Minibinder design against a PepSY domain-containing protein

The target is a PepSY domain-containing protein from Actinomycetes.

Target sequence: MKAIEAAAGALPDGKVFDVEHANDGWEIKVASNGQEHKVRVSRDGARILGKQQTAKPSDDLAKAEQASVDAVKALRSAQQRQPGELDEMEIDRAADGTVVWEVGLRDGTATEHEVIVDAKTGEVR

Starting binder sequence: SSEENIEKLRAAVEELFEEAREAYEDYEKGNGSKDNPDIKEMYDFLTEQFAEAMAEGGSEASFKDLQESAQEFIAEVKALLKQ

Backbone model:
Amino acid sequence: MKAIEAAAGALPDGKVFDVEHANDGWEIKVASNGQEHKVRVSRDGARILGKQQTAKPSDDLAKAEQASVDAVKALRSAQQRQPGELDEMEIDRAADGTVVWEVGLRDGTATEHEVIVDAKTGEVR
Amino acid sequence: SSEENIEKLRAAVEELFEEAREAYEDYEKGNGSKDNPDIKEMYDFLTEQFAEAMAEGGSEASFKDLQESAQEFIAEVKALLKQ
Repeated sequence: MKAIEAAAGALPDGKVFDVEHANDGWEIKVASNGQEHKVRVSRDGARILGKQQTAKPSDDLAKAEQASVDAVKALRSAQQRQPGELDEMEIDRAADGTVVWEVGLRDGTATEHEVIVDAKTGEVR
Repeated sequence: SSEENIEKLRAAVEELFEEAREAYEDYEKGNGSKDNPDIKEMYDFLTEQFAEAMAEGGSEASFKDLQESAQEFIAEVKALLKQ
């Protein structure tokens, strides 16, 4: 949660669309002014360790621009269905062509549970 | 031309990265990295982005970001070395 908010705030009108672990911290992709950025955030979310506009945006940027539900809301909706800590999350296109959030959550076990959140409605699928 | 501008920025970034690497090596000699993992993570991210830009090419905007990031890293590390 804190890392997502920090990355979004590091860029004008930043919209997070990918969150992954990177070493001891987070690597977060942010859409800002039609451009894709990578943001490295410390483990506790307290510090922006670096940010970089990518030279060639990924296909996920277009998917992110179609989302109406932001990463924080998607994470909270996923956690209501499946209590756990965020492992990773990303915007994606489901088999039916709709844009969804794929949210990976870990509880007290080693198992990651994936929750799908509709990126237009916020409904957990 | 925009191709000439990009090539000038690429060359400037390459020179800045040599300076960043030297600054990081000096920082590690002072044992700073043992108690502050943030500096290592900042350097690792910077070098990853540099390697991608050199391998895949960059835009004028992406090379400007690299230039600014390298300058900020060097300035931060040099300030820590003066403490």

All structures and effects described here come from a structural model, so they are plausible predictions that no measurement has verified.

The first design makes E48T in the starting binder, which serves as the reference. Binder Glu48 forms a salt bridge with target Arg40 but lies near the like-charged target Glu27. Predicted binding is essentially unchanged. Thr48 makes no lasting contact, while binder Asp44 picks up the Arg40 bridge and a hydrogen bond to target Asn23, which probably compensates. The mutation is not kept.

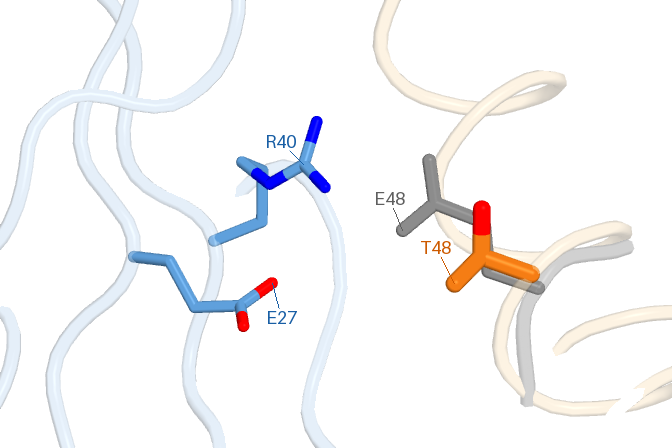
E48T beside target Glu27 and Arg40, with the old side chain in gray, the new one in orange and target residues in blue. Each close-up shows one of several predicted models, with close polar atoms joined by dashes; a bond that most other predictions lack is treated as absent in the text.

M42F+A61P changes binder Met42, which rests against target Leu49, and binder Ala61, which grazes target Gln53. This design is expected to be a much weaker binder and is dropped. The new residues keep the same contacts, so these do not explain the loss. Proline may disrupt the third helix, or the rigid phenyl ring may fit poorly.

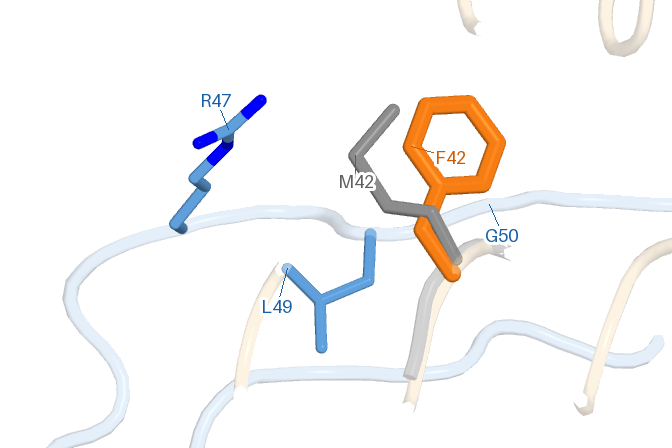
M42F with target Arg47, Leu49 and Gly50.

In E41Q+L66N, binder Glu41 starts out touching target Leu49, hydrogen bonding to Asn23 and pairing with Arg40, while binder Leu66 lies against target Gln52. The complex is predicted to be about as stable as before, and the reference stands. Gln41 touches target Asp24 and Leu49 without the old polar bonds. Asn66 hydrogen bonds to Gln52, including through backbone, which may replace the leucine's packing.

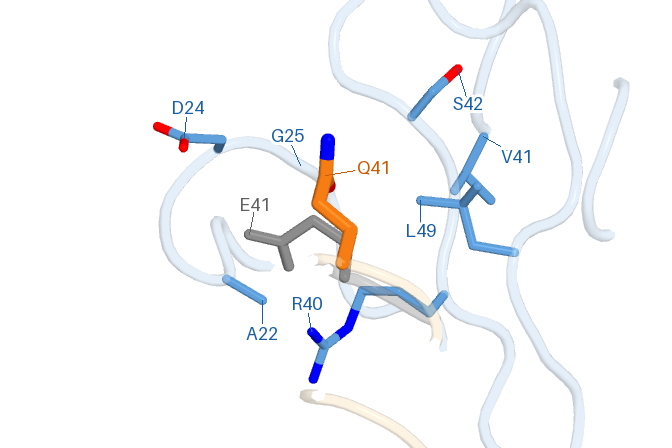
E41Q near target Asp24, Arg40 and Leu49.

F45L+L66G replaces binder Phe45, which spans target Lys38, Arg40, Gly50, Lys51 and Gln52, along with binder Leu66, a neighbor of that Gln52. The pair is predicted to destabilize the complex greatly and is discarded. Leu45 reaches only target Arg40 and Leu49, Gly66 falls out of contact, and the binder shifts, losing its Glu48 salt bridge to Arg40. A broad ring probably covers this stretch of strand better than leucine does, though glycine may also loosen its helix.

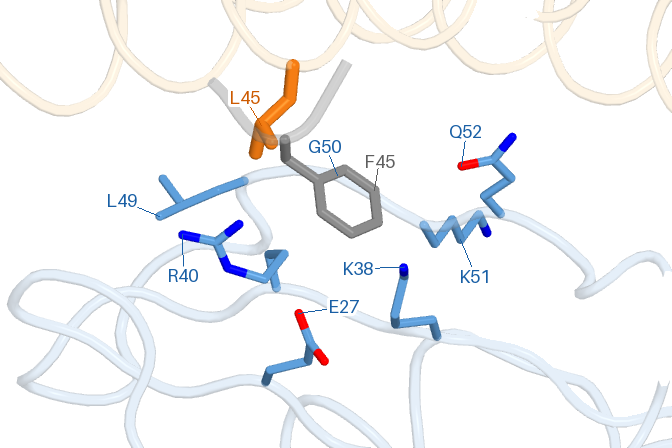
F45L among target Lys38, Arg40 and Leu49 through Gln52.

E48I removes the binder glutamate that sits by target Arg40 and Glu27. It has no clear effect on predicted binding and is not kept. Ile48 only brushes Arg40, and binder Asp44 again engages target Arg40 and Asn23. As with threonine, the substitute bridge and relief from charge repulsion may balance the loss.

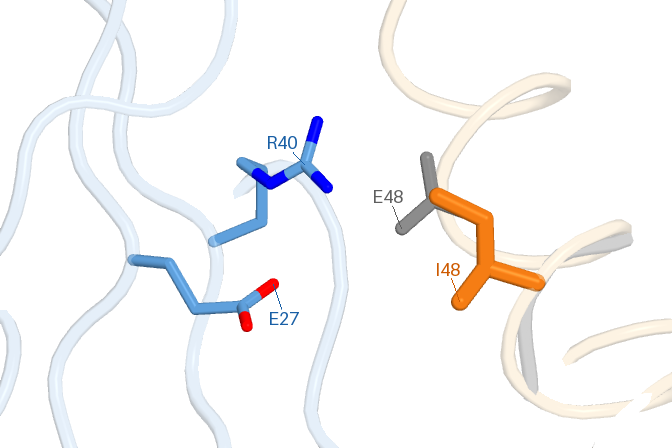
E48I beside target Glu27 and Arg40.

S69N alters binder Ser69, in the third helix, which has only faint contact with target Lys51. The mutation is predicted to strengthen binding, and this design becomes the reference. Asn69 hydrogen bonds to the backbone of Lys51 and to target Gln52. Its longer amide side chain, both donor and acceptor, apparently reaches polar groups along the strand that serine cannot.

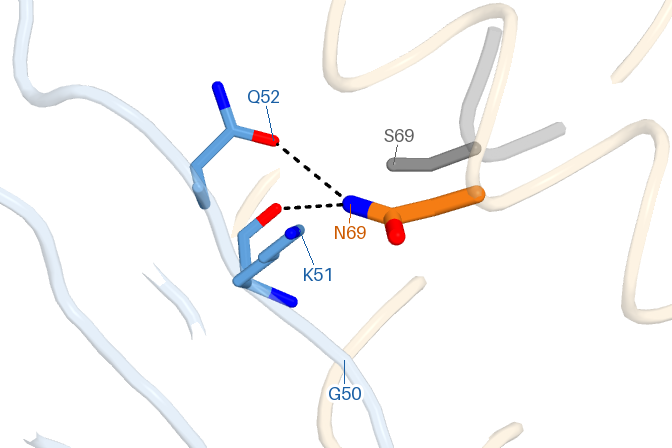
S69N with target Gly50, Lys51 and Gln52.

E41Q is next made alone. In the new reference, binder Glu41 touches target Leu49 and forms a salt bridge with Arg40. Expected binding stays about level, so the reference holds. Gln41 retains only the Leu49 contact, suggesting that this salt bridge contributes little.

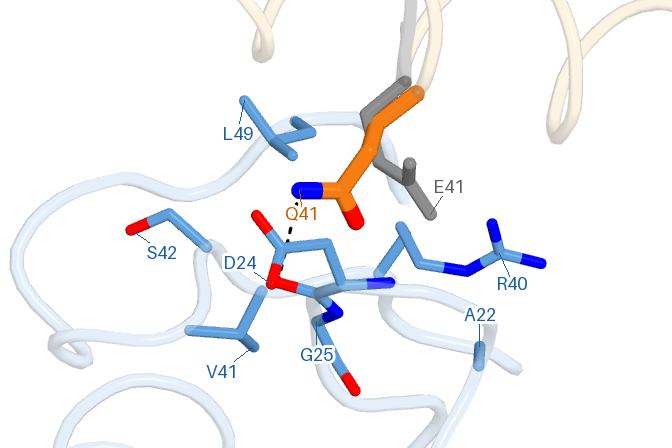
E41Q near target Arg40 and Leu49.

M42L+E56W changes binder Met42, against target Leu49, and binder Glu56, which has no regular partner on the target. The result is expected to be a weaker binder and is set aside. Leu42 only skims target Leu49 and Gly50, while Trp56 meets target Lys56. Binder Ser62 loses target Ala55, and binder Glu76 loses its salt bridge to target Arg47. Poorer packing at position 42 or displacement by the bulky tryptophan could be responsible.

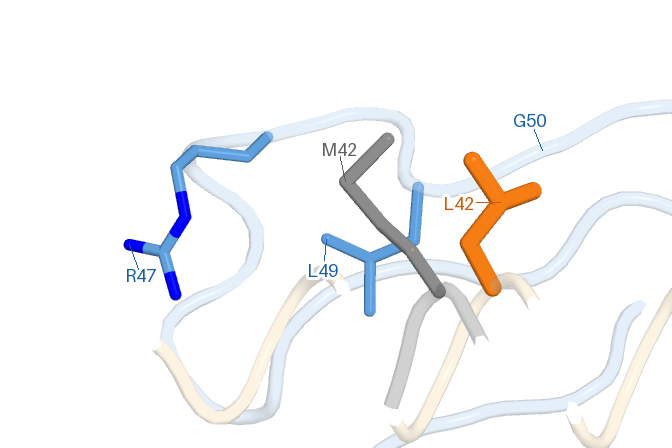
M42L with target Arg47, Leu49 and Gly50.

E41D+E56Y shortens binder Glu41, beside target Arg40 and Leu49, and replaces the unengaged binder Glu56. Together they are predicted to stabilize the complex, and both enter the reference. Asp41 gives up the salt bridge but hydrogen bonds to target Asn23, makes a backbone hydrogen bond with Arg40 and still touches Leu49. Tyr56 lies against target Lys56, and binder Pro37 reaches target Asp24, although binder Ser62 leaves target Ala55. A closer fit to the Asn23 loop and a ring against lysine could each help. Their shares are unknown, and tryptophan met the same lysine in a design predicted to be weaker.

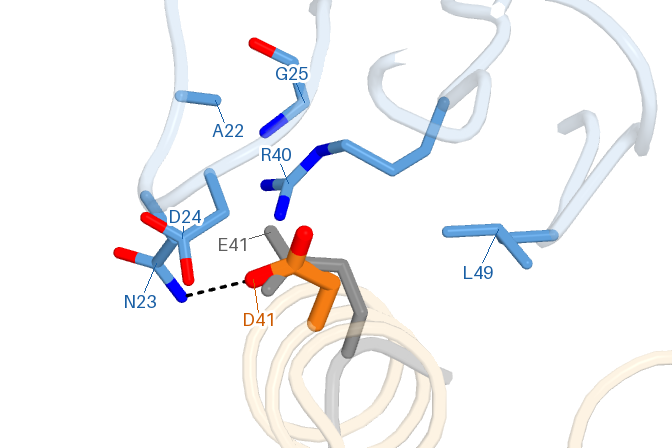
E41D with target Asn23, Asp24, Arg40 and Leu49.

E52K reverses the charge of binder Glu52, which lightly contacts target Lys38, Thr54, Ala55 and Lys56. This is predicted to weaken binding and is not carried forward. Lys52 sits close to Lys38, and binder Tyr56 loses its contact with Lys56. Repulsion in this lysine-rich patch is the likely cause.

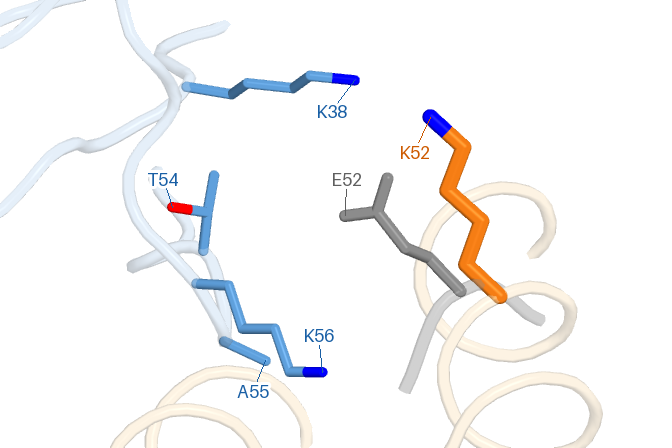
E52K with target Lys38, Thr54, Ala55 and Lys56.

Q49N+S62V changes binder Gln49, which leans on target Gln52, and binder Ser62, which has a backbone hydrogen bond with the same residue. The design is expected to be a stronger binder and takes over as the reference. Both contacts persist, while Asn49 adds a hydrogen bond to target Lys38 and Val62 nestles against target Gln53 and Ala55. Binder Glu52 also settles against Ala55 and hydrogen bonds to its backbone. These gains seem to outweigh the loss of backbone hydrogen bonds from binder Asp41 to target Arg40 and binder Leu66 to Gln52, though neither mutation can be credited alone.

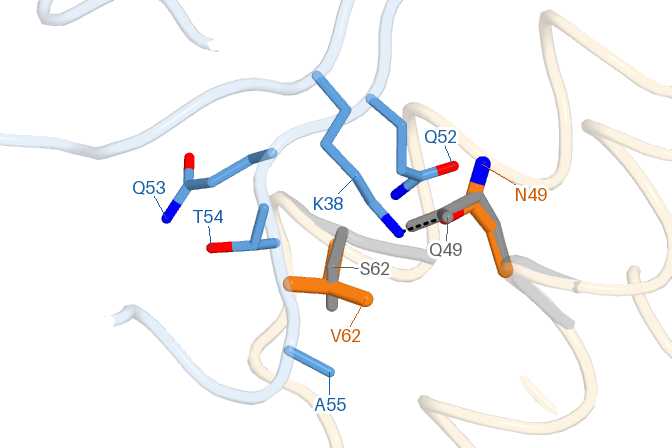
S62V and Q49N with target Lys38, Gln52, Gln53 and Ala55.

S59N affects binder Ser59, a loop residue in marginal contact with target Gln53. Predicted stability hardly moves, and the mutation is left out. Asn59 is just as marginal, probably too peripheral to matter.

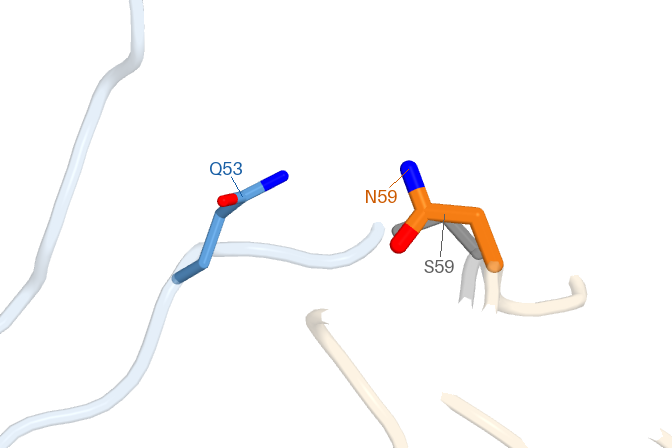
S59N beside target Gln53.

E14I+S59N combines that loop mutation near target Gln53 with one at binder Glu14, in the first helix and off the interface. The design is expected to bind about as well as the reference, which stays. Ile14 finds no partner and Asn59 still only grazes Gln53, consistent with an unaltered interface.

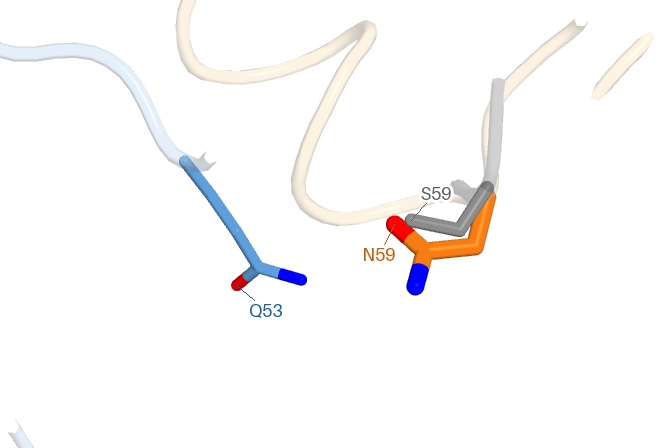
S59N in the E14I+S59N design, with target Gln53.

N5L+A61Q changes binder Asn5, also off the interface, and binder Ala61, at the fringe of target Gln53. Binding is predicted to remain similar, so neither is retained. Leu5 stays out of contact, Gln61 lies more fully against Gln53, and binder Ser59 gains a hydrogen bond to it. Such contacts may be worth little where water competes for them.

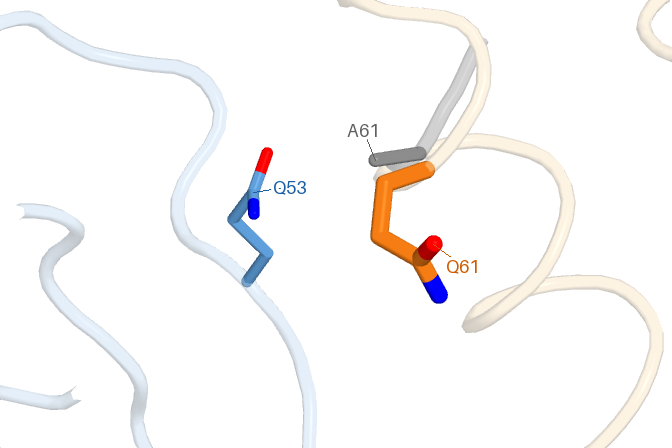
A61Q in the N5L+A61Q design, with target Gln53.

A61Q+V77I again lengthens binder Ala61 near target Gln53, now with a mutation of binder Val77, which does not engage the target. No appreciable change in stability is predicted, and the reference is unchanged. Ile77 adds no contact, while Gln61 and binder Ser59 engage Gln53 as in the previous design, again suggesting that these additions count for little.

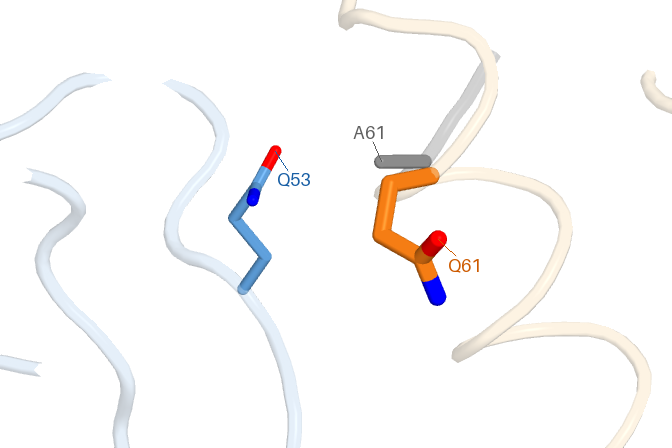
A61Q in the A61Q+V77I design, with target Gln53.

D41T+N69E replaces binder Asp41, which touches target Leu49 and hydrogen bonds to Asn23, and binder Asn69, which hydrogen bonds to target Gln52 and the Lys51 backbone. The combination is predicted to destabilize the complex and is dropped. Thr41 touches Asn23, Arg40 and Leu49 without hydrogen bonding, and binder Pro37 loses target Asp24. Glu69 meets target Gly50 and keeps the Lys51 bond, but not the one to Gln52. The missing hydrogen bonds at either position could account for the decline.

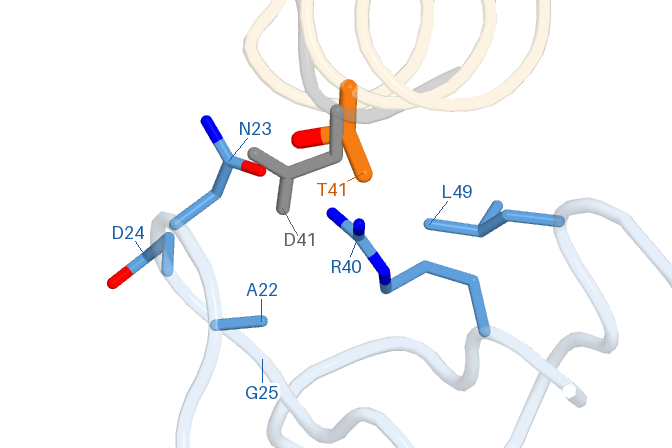
D41T with target Asn23, Asp24, Arg40 and Leu49.

S59N+F73L changes binder Ser59, at the edge of target Gln53, and binder Phe73, which has no persistent target contact. Expected binding is much the same, and neither is kept. Asn59 remains peripheral and Leu73 remains unengaged, which likely explains the lack of effect.

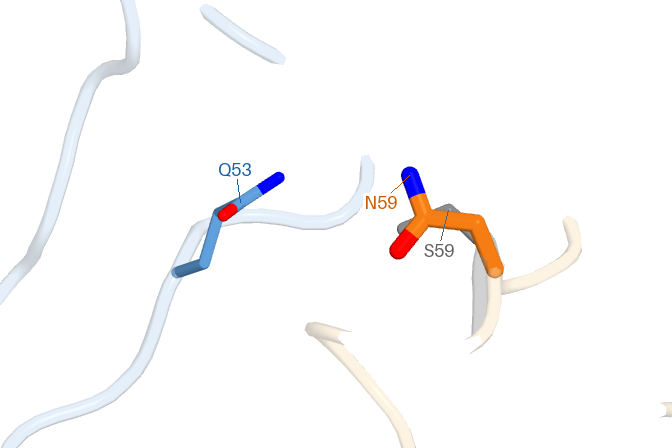
S59N in the S59N+F73L design, with target Gln53.

The best design overall carries E41D+Q49N+E56Y+S62V+S69N. It is expected to be a much stronger binder than the start, and its interface is modelled with confidence.

Final binder sequence: SSEENIEKLRAAVEELFEEAREAYEDYEKGNGSKDNPDIKDMYDFLTENFAEAMAYGGSEAVFKDLQENAQEFIAEVKALLKQ

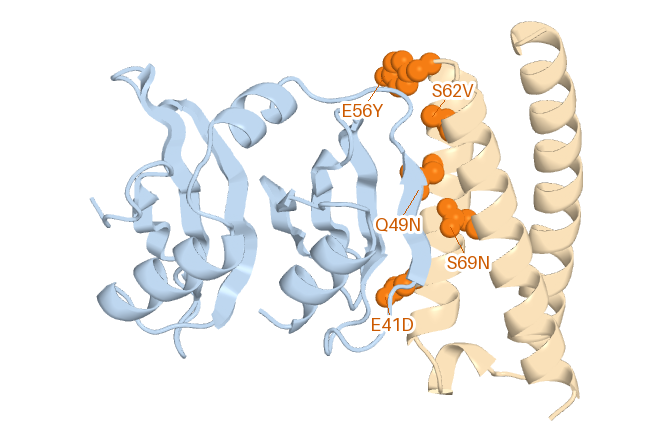
The final complex, with the target in pale blue, the binder in pale orange and side chains that differ from the start as orange spheres.

The predictions favor a binder whose second and third helices cover the target strand from Leu49 to Gln53. At the center they favor an aromatic ring at binder position 45, methionine at 42 against target Leu49, and a side chain at 66, leucine or asparagine, that reaches target Gln52. The clearest single gain comes from asparagine at binder position 69, hydrogen bonded to target Lys51 and Gln52. With evidence only from paired mutations, they also favor binder Asp41 by target Asn23, binder Tyr56 by target Lys56, binder Asn49 by target Lys38 and binder Val62 by target Gln53 and Ala55.

The predictions argue against positive charge at binder position 52, where glutamate pairs with target Lys38. They also disfavor M42F+A61P, F45L+L66G, M42L+E56W and D41T+N69E, without showing which member of each pair is responsible. Binder position 48 tolerates losing its charge, and the mutations tried at 5, 14, 59, 73 and 77, like glutamine at 61, make little predicted difference.